Scientist: The target is a YkgJ family cysteine cluster protein from Desulfovibrionaceae, possibly one domain of it. What does the site look like?

Colleague: It is a mixed surface of helices, strands and loops. Greasy residues such as Leu14, Met175 and Met178 sit among charged ones: Arg122, Arg125, Arg182 and Arg183 on the basic side, Asp15, Glu19 and Glu126 on the acidic side.

Scientist: These are the starting sequences, numbered straight along each chain rather than by an antibody scheme.
Target: MTSSEERDATQAFLDSLPELESGESFRFSCHPGVRCFNACCSDLTMPLTPYDVLRLRRNLGMDSETFIAEHARVGQYPDTGFPLLHLRMSDHPLKLCPFVSDEGCTVYPDRSSACRTYPLGRATREDEDGNVVEQFFVVQEEHCRGFEETKAWTSATWLQDQGLEPYYRWNDAYMSLMARQRRTGTVLGPKHATMCLLAFYQLDRFADFVRGVHLFSRLDVDEARQERILADEEERLGFALEWAELVLFGDCATLRML
Starting binder, a nanobody: QVQLQESGGGLVQAGGSLRLSCAASGRTSLIDEMGWYRQAPGKERELVATIRFSGTKYYADSVRGRFTIARDNAKNTVYLQMNSLNPEDTAVYYCNAAFQFIGMWELLDYWGQGTQVTVSS

Predicted complex (target, then binder):
């Protein structure tokens, strides 16, 4: 966790953000013709979710070990001990994002959920039935000129345009698992923290682990699904979340021990 | 901005009961989890109980069976019924309310000022 002062400053900033109601519009566009184009691609504190890393690794053609070594700072959420990865900025004096170029973001189709969501912020909760309820906020960075553009959006049309559905779906699943840990009032020990880093952020190595310890011999997973998990990192992420839930809490609604 | 107002603390004899309340005001529409933490002199702050908007509850082992948490979503208020109190329950009790954020922002939470609970032997 950041220092108490950093947390307080972040909280005050987030409290100041205007809420965006469902159906309410905002104006925004960011393209090479905007004066501040690329100006926000420096000195970022940008978290990377498991799905963010999956997409970036696919785009870059990188294994997880190389991606983490070159592009990530690895930490933990202080309240839970779950892995918290941030994008590593370059050594450039301006601390440029490693993916910025004169033509824009070099990984644009697979940029992180944080970059896709901007200029919106998103908060979630459960309703009384356990369904996800979300609230959007408008985040106007001081130097951003994208709000001077005329194209109008609602939260719904922005999410569709930015392809955010799969990012939010996977990110909500990850956050739900972490919330379950938070409710225990305990922080993951080193063994479980290492397991979560492997399972969520190192899906290539997780496949090797699954094979090496014959994990499927202990689990009620049919052969067709086993093949999909070993072949496809999105299927494997879904399994990783189920497996971690089973290991951490002793039960998972969708995955059982044999 | 969210503000939390605790009430209900005080002095009680061992074996007695107290009921704590915490009302949230301000930007409360997306508070997901509310709960109680406590800090005894010379100890770290520890979780006591939490409750989600859905009604899902958690209790620390040291209070399970003696304390009951409840939440009135319409009033944005959480309650802690504390029964069978013993001197080890003496602490400042803090209300907490939390959101979840995704992206560049950390989890946002708010704390009350705390209310003293003192259990005499």
């Amino acid at each position: 966790m950041t220092s108490s002062e950093e947390r307080d400053a972040t909280q005050a900033f987030l409290d100041s953000l205007p809420e965006l109601e469902s159906g309410e519009s905002f104006r925004f566009s960011c393209h090479p013709g905007v004066r501040c184009f690329n100006a926000c691609c420096s000195d970022l504190t940008m978290p990377l979710t498991p799905y963010d890393v999956l997409r970036l690794r696919r785009n870059l053609g990188m294994d997880s070990e190389t991606f983490i070594a070159e592009h990530a700072r690895v930490g933990q959420y202080p309240d839970t001990g779950f892995p918290l990865l941030h994008l590593r900025m370059s050594d450039h004096p301006l601390k440029l994002c490693p993916f910025v170029s004169d033509e824009g973001c070099t990984v644009y189709p697979d940029r992180s959920s944080a970059c896709r969501t901007y200029p919106l912020g998103r908060a979630t909760r459960e309703d009384e039935d356990g369904n996800v309820v979300e609230q959007f906020f408008v985040v106007q960075e001081e130097h951003c000129r994208g709000f001077e553009e005329t194209k109008a959006w609602t939260s719904a049309t922005w999410l569709q345009d930015q392809g955010l559905e799969p990012y939010y779906r996977w990110n909500d699943a990850y956050m739900s698992l972490m919330a379950r840990q938070r409710r225990t009032g305990t922080v993951l020990g080193p063994k479980h923290a290492t397991m979560c880093l492997l399972a969520f952020y190192q899906l290539d190595r997780f496949a090797d682990f699954v094979r090496g310890v014959h994990l499927f011999s202990r689990l009620d997973v049919d052969e067709a699904r086993q093949e999909r998990i070993l072949a496809d990192e999105e299927e494997r992420l879904g399994f990783a979340l189920e497996w971690a839930e089973l290991v951490l809490f002793g039960d998972c609604a969708t995955l059982r021990m044999l | 901005q969210v503000q939390l107002q605790e009430s209900g603390g005080g002095l009680v004899q061992a074996g007695g009961s107290l009921r704590l309340s915490c009302a949230a005001s301000g930007r409360t529409s997306l508070i997901d989890e509310m709960g109680w933490y406590r800090q005894a002199p010379g100890k770290e702050r520890e979780l006591v109980a939490t409750i989600r908007f859905s009604g899902t509850k958690y209790y620390a082992d040291s209070v399970r069976g003696r304390f009951t948490i409840a939440r009135d979503n319409a009033k944005n208020t959480v309650y802690l019924q504390m029964n069978s109190l013993n001197p080890e329950d003496t602490a400042v009790y803090y209300c907490n309310a939390a959101f979840q954020f995704i992206g560049m922002w950390e989890l946002l939470d708010y704390w009350g000022q705390g209310t003293q609970v003192t259990v005499s032997s």
How does the starting binder sit on the target?

Colleague: The modelling gives it no placement that can be trusted. Structures and outcomes here are all computed; no binding has been measured.

Scientist: Take the mutant with isoleucine in place of Arg27, threonine in place of Asp32 (both CDR1) and lysine in place of Ile102 (CDR3). Does it sacrifice binding strength?

Colleague: Yes, some strength is predicted to be lost, so the starting design stays the parent. Neither version has a reliable pose, so no contacts explain the drop, and the three substitutions can't be separated.

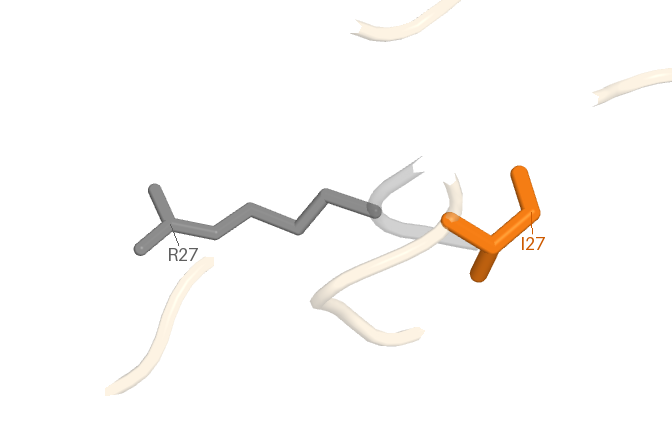
Isoleucine in place of Arg27, with the old binder laid onto the new pose: old side chain gray, new one orange, and no target residue (blue in these close-ups) near enough to be drawn. Throughout, dashed lines are the polar contacts of just the one model drawn; the text follows the consensus of the predictions, so the two can differ.

Scientist: Would arginine in place of Phe53 (CDR2) with serine in place of Ala98 (CDR3) tighten or loosen the grip on the target?

Colleague: Neither, by the prediction. The parent stays. Again there is no dependable pose before or after, so how these residues meet the target remains unknown.

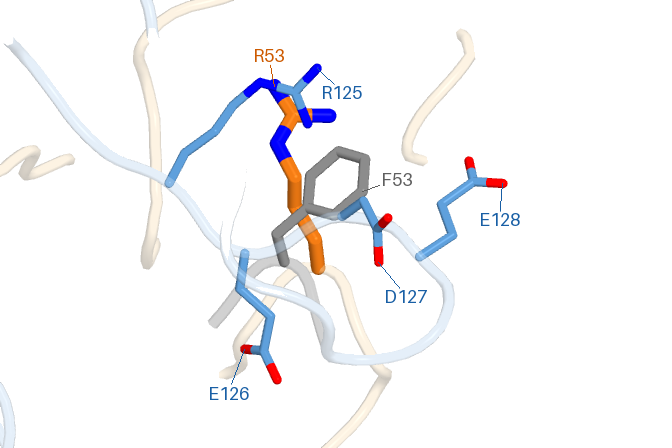
Arginine in place of Phe53, drawn with target residues Arg125, Glu126, Asp127 and Glu128.

Scientist: Is the mutant with phenylalanine in place of Leu107, in CDR3, going to bind the target worse?

Colleague: No, about equally well, according to the model, and the parent is kept. One greasy side chain replaces another, but without a trustworthy pose the contacts can't say why that is neutral.

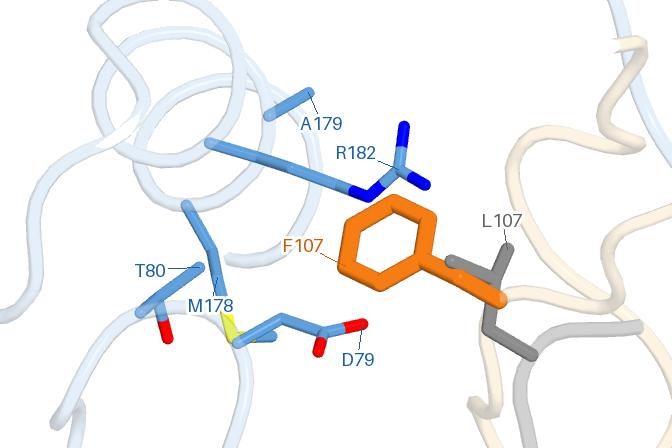
Phenylalanine in place of Leu107, drawn with target residues Asp79, Thr80, Met178, Ala179 and Arg182.

Scientist: Next, arginine in place of Gln100 and glutamine in place of Ile102, both in CDR3. Should this mutant be considered a downgrade from the parent?

Colleague: No, it is a predicted upgrade and becomes the new parent. These positions now have a confident placement. Arg100 pairs backbone to backbone with the target's Thr124 and packs against Met175, though near the like-charged Arg183. Gln102 pairs through its backbone with Arg122, lies against it, and hydrogen-bonds to Asp172. A polar side chain probably suits Asp172 better than isoleucine would, but the two substitutions share the credit.

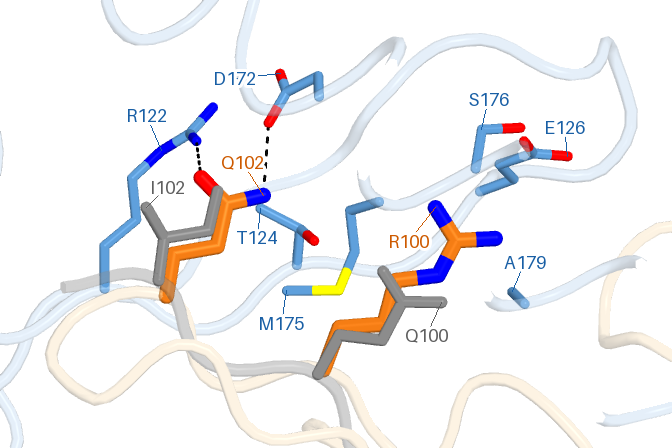
Arginine in place of Gln100 and glutamine in place of Ile102, drawn with target residues including Arg122, Thr124, Asp172 and Met175.

Scientist: When arginine stands in place of Phe99, in CDR3, has binding to the target improved over the parent?

Colleague: No, predicted binding declines, and the parent stays. Phe99 rests on the target's Leu14; Arg99 has no reliable placement. The likely reason is that a charged side chain is a poor partner for greasy Leu14.

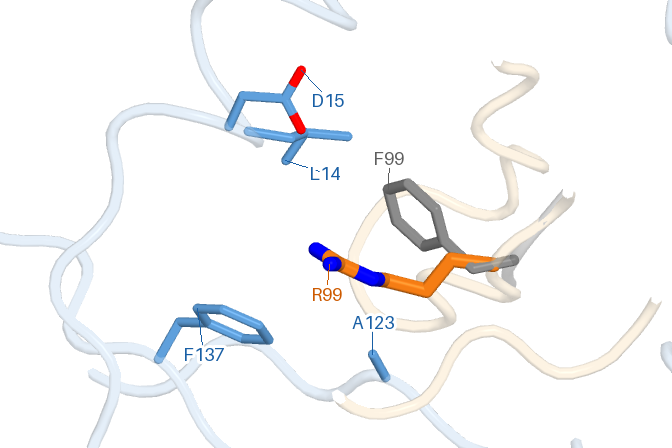
Arginine in place of Phe99, drawn with target residues Leu14, Asp15, Ala123 and Phe137.

Scientist: Does the mutant with arginine in place of Ser29, proline in place of Glu33 (both CDR1) and lysine in place of Arg52 (CDR2) sacrifice strength?

Colleague: Yes, the model expects a loss, and the parent stays. In the parent, the backbone of Ser29 hydrogen-bonds to the target's Arg125, Glu33 forms a salt bridge with Arg183, and Arg52 forms one with Glu126. None of the replacements is confidently placed. Proline has no charge to offer Arg183, which may contribute, but the three can't be told apart.

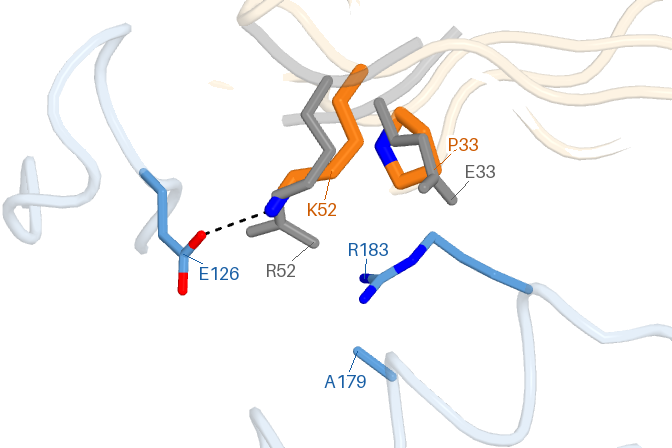
Lysine in place of Arg52 and proline in place of Glu33, drawn with target residues Glu126, Ala179 and Arg183.

Scientist: Would threonine in place of Gly103, in CDR3, tighten or loosen the grip?

Colleague: Tighten it, and by a large predicted margin; this is the new parent. Gly103 makes only marginal contact with the target's Ala114 and Arg122. Thr103 packs against Gly121 and bonds to the backbone of Arg122 through both its own backbone and its side chain. The added side chain plausibly accounts for much of the gain, though neighbouring contacts shift too: Phe101 reaches Phe13, while Phe99 leaves Leu14.

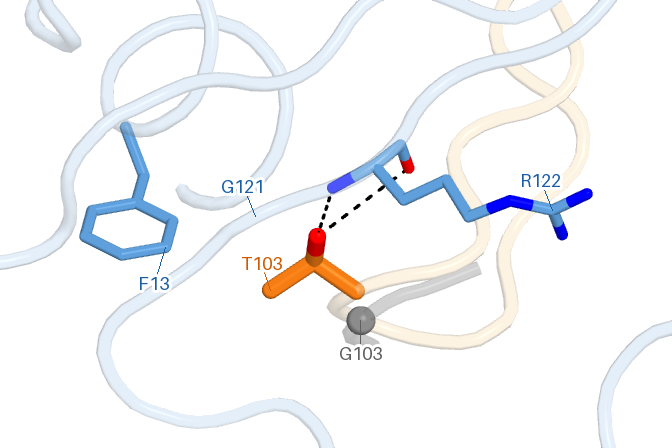
Threonine in place of Gly103, drawn with target residues Phe13, Gly121 and Arg122.

Scientist: Is the mutant with glutamine in place of Tyr58 (CDR2), arginine in place of Glu106 and serine in place of Asp109 (both CDR3) going to bind worse?

Colleague: No, about equally, by prediction, so the parent stays. Gln58 packs on the target's Arg183 and Arg106 on Thr10, where the old residues had only marginal contact. Ser109 gives up a salt bridge with Arg182 and a backbone hydrogen bond to Gln11. It also removes a negative charge from near Asp79, which may soften the loss.

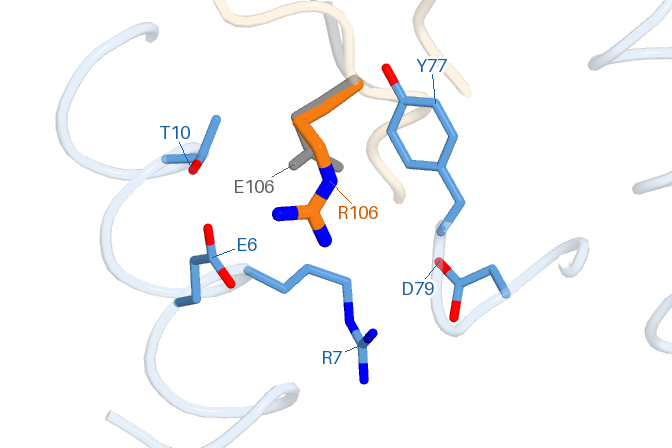
Arginine in place of Glu106, drawn with target residues Glu6, Arg7, Thr10, Tyr77 and Asp79.

Scientist: Consider isoleucine in place of Arg100 and tyrosine in place of Asp109, both in CDR3. Is this mutant a downgrade from the parent?

Colleague: Yes, a severe one in the predictions, and the parent stays. Arg100 has a salt bridge with the target's Glu126, packing on Met175 and a backbone pairing with Thr124; Ile100 keeps only faint contact with Ala123 and Thr124. Tyr109 gains a hydrogen bond to Arg7 but drops the salt bridge with Arg182. Isoleucine's lack of charge opposite Glu126 is a likely factor, though the pair was not split.

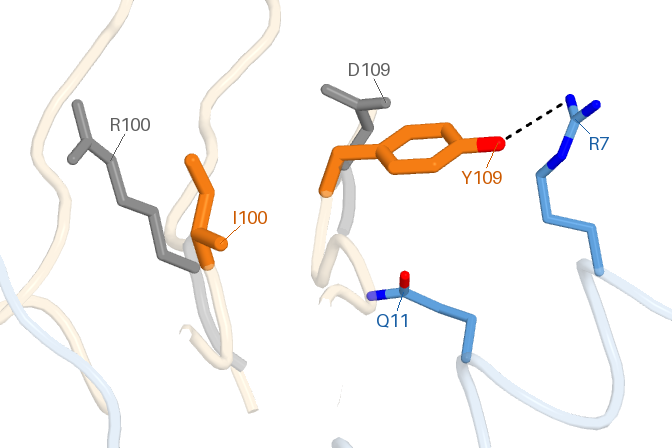
Isoleucine in place of Arg100 and tyrosine in place of Asp109, with the old binder laid onto the new pose and target residues Arg7 and Gln11.

Scientist: With aspartate in place of Glu33, in CDR1, has binding improved over the parent?

Colleague: Yes, greatly, in the model, and this mutant becomes the parent. Yet both acids pack on the target's Arg183 and form a salt bridge with it, so the direct contacts don't explain the size of the gain. The shorter side chain may simply fit better. Elsewhere, Arg27 now packs on Phe137 and Arg100 hydrogen-bonds to Ser176.

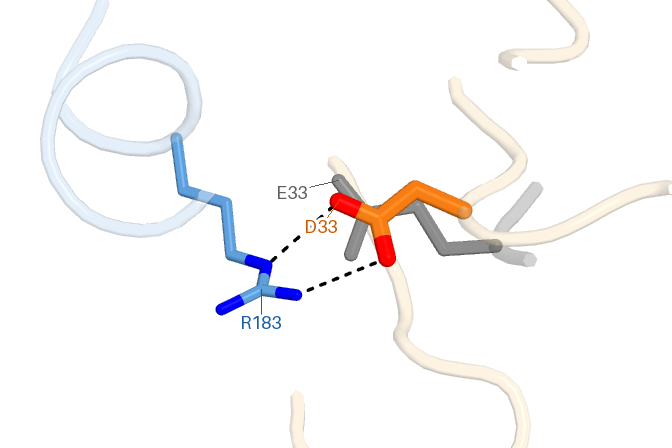
Aspartate in place of Glu33, drawn with the target's Arg183.

Scientist: Does glycine in place of Gln102 with phenylalanine in place of Leu108, both in CDR3, sacrifice binding strength?

Colleague: Yes, a great deal of it, by prediction. The parent stays. Gln102 hydrogen-bonds to the target's Thr124 and Asp172 and packs on Arg122 and Met175. Gly102 keeps just the backbone pairing with Arg122. Phe108 still packs on Thr10 and adds Leu14. Losing the glutamine side chain is the likelier cause, but the mutant doesn't isolate it.

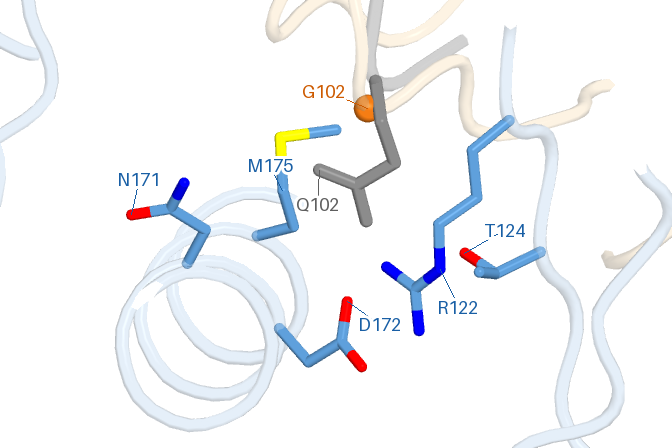
Glycine in place of Gln102, drawn with target residues Arg122, Thr124, Asn171, Asp172 and Met175.

Scientist: Phenylalanine in place of Leu107 comes round again, on this newer parent. Would it tighten or loosen the grip?

Colleague: Neither, the model suggests, and the parent stays. Leu107 packs on the target's Met175, Met178 and Arg182. Phe107 keeps those and adds Tyr77 and Ala179, while its backbone hydrogen bond moves from Arg182 to Tyr77. Phe101 meanwhile loses its packing on Thr10, Phe13 and Leu17, which may cancel the benefit.

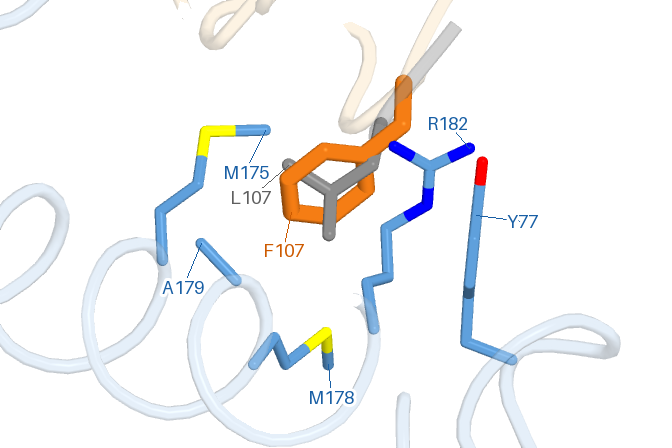
Phenylalanine in place of Leu107 on the newer parent, drawn with target residues Tyr77, Met175, Met178, Ala179 and Arg182.

Scientist: Is the mutant with aspartate in place of Leu108 and isoleucine in place of Tyr110, both in CDR3, going to bind worse?

Colleague: Yes, worse, by prediction, and the parent stays. Leu108 packs on the target's Thr10; Asp108 instead lies near Asp79, where like charges probably repel, despite a new backbone hydrogen bond to Arg182. Tyr110 packs on Gln11 and Asp15 and hydrogen-bonds to Asp15, whereas Ile110 keeps only Gln11. Either change could be responsible.

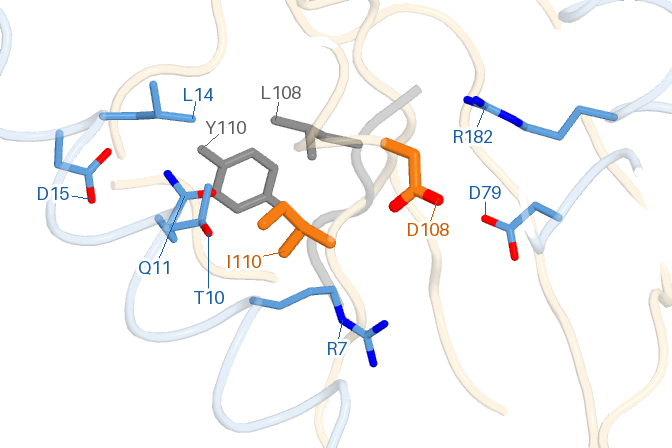
Aspartate in place of Leu108 and isoleucine in place of Tyr110, drawn with target residues including Thr10, Gln11, Asp15 and Asp79.

Scientist: What of proline in place of Ser29 (CDR1) with lysine in place of Thr103 (CDR3)? Is this mutant a downgrade?

Colleague: Yes, a predicted downgrade, so the parent stays. Pro29 packs on the target's Leu14 and Phe137 but lacks the backbone hydrogen bond to Arg125. Lys103 finds a salt bridge with Glu141 and packs on Val139, at the cost of Thr103's bonds to Arg122. The new salt bridge apparently doesn't repay what the pair gives up.

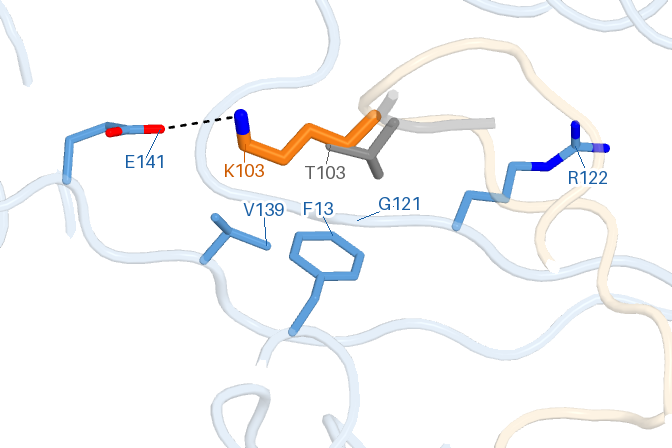
Lysine in place of Thr103, drawn with target residues Phe13, Gly121, Arg122, Val139 and Glu141.

Scientist: With tryptophan in place of Phe53 (CDR2) and tyrosine in place of Phe101 (CDR3), has binding improved over the parent?

Colleague: No, it is expected to be on a par, and the parent stays. Trp53 packs on the same target residues as Phe53, from Arg125 to Glu128. Tyr101 keeps Leu14 and trades Thr10, Phe13 and Leu17 for Ala123 and Phe137. Both positions stay aromatic, which probably explains the small effect.

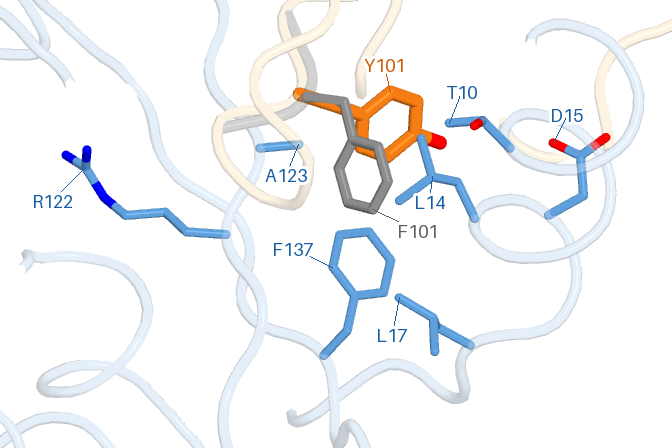
Tyrosine in place of Phe101, drawn with target residues including Thr10, Leu14, Leu17, Ala123 and Phe137.

Scientist: Does valine in place of Arg27, in CDR1, sacrifice binding strength?

Colleague: Yes, heavily, in the predictions; the parent stays. The side chain of Arg27 hydrogen-bonds to the backbone of the target's Leu14 and Leu17, forms a salt bridge with Glu19 and packs on Phe137. Val27 retains only a faint touch on Glu19. Valine has neither the charge nor the polar groups to replace those bonds, the likely reason for the drop.

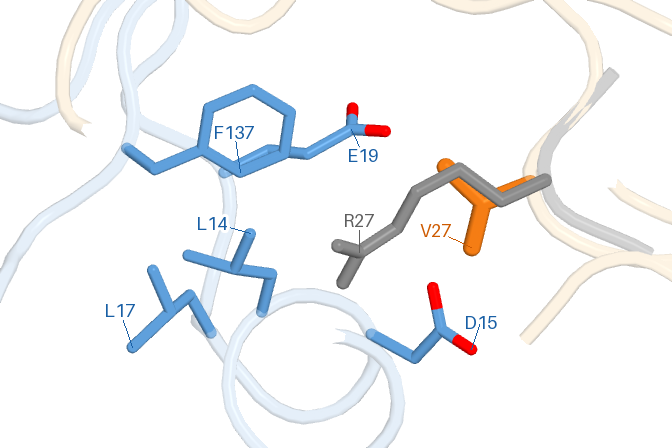
Valine in place of Arg27, drawn with target residues Leu14, Asp15, Leu17, Glu19 and Phe137.

Scientist: Would arginine in place of Phe53 (CDR2), asparagine in place of Trp105 and phenylalanine in place of Leu107 (both CDR3) tighten or loosen the grip?

Colleague: Tighten it, the model predicts, and this mutant becomes the parent. Arg53 still packs on the target's Arg125 and Glu128, though beside the like charge of Arg125. Asn105 gives up Trp105's broad packing, including Met175 and Met178, but keeps Thr49 and the backbone bond to Tyr77 and adds another hydrogen bond to Tyr77. Phe107 packs on Met175, Met178, Ala179 and Arg182. Phe107 alone was neutral on the previous parent, so the gain probably needs one or both of the others.

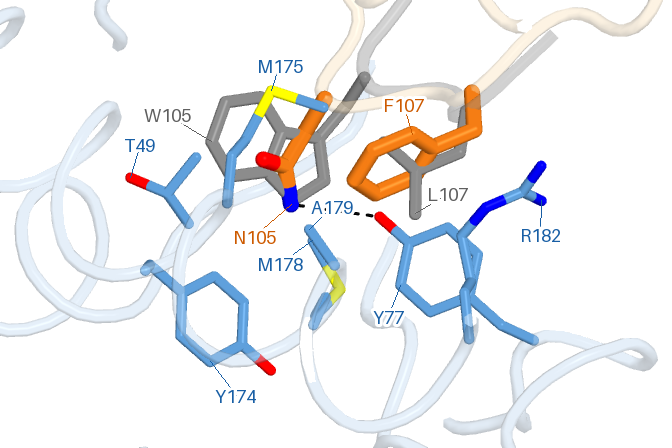
Asparagine in place of Trp105 and phenylalanine in place of Leu107, drawn with target residues including Thr49, Tyr77, Met175, Met178 and Arg182.

Scientist: Which design stands as the overall best?

Colleague: That last mutant, predicted to bind far better than the starting design and with a confident modelled interface. It carries Asp33, Arg53, Arg100, Gln102, Thr103, Asn105 and Phe107.
Final binder: QVQLQESGGGLVQAGGSLRLSCAASGRTSLIDDMGWYRQAPGKERELVATIRRSGTKYYADSVRGRFTIARDNAKNTVYLQMNSLNPEDTAVYYCNAAFRFQTMNEFLDYWGQGTQVTVSS

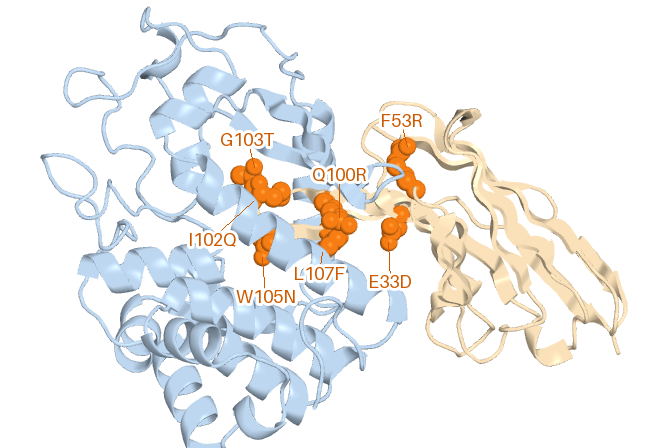
The whole final complex, target pale blue and binder pale orange, with the side chains that differ from the start as orange spheres.

Scientist: So what does this target want from a binder?

Colleague: The predictions favor charges placed opposite their partners. Position 27 wants arginine for Glu19 and the nearby backbone; valine alone costs a great deal. Position 33 wants a short acid facing Arg183, with aspartate well ahead of glutamate. Position 100 appears to want arginine for Glu126, though isoleucine was tried there only alongside another change.

In the middle of CDR3, threonine at 103 clearly beats glycine against Arg122, and lysine looks poor there, in a paired test. Glutamine at 102 seems to need its side chain, again judged from combined changes.

Around these, greasy or aromatic residues serve best. Position 101 accepts phenylalanine or tyrosine, and 107 accepts leucine or phenylalanine. Arginine at 99 did harm on an early parent. Position 53 is tolerant. Asparagine at 105 is promising but unproven by itself.

What to avoid is a greasy side chain where a salt bridge is needed, and probably an acid at 108, close to Asp79. Keeping Tyr110 beside Asp15 also looks prudent, though that rests on a paired change.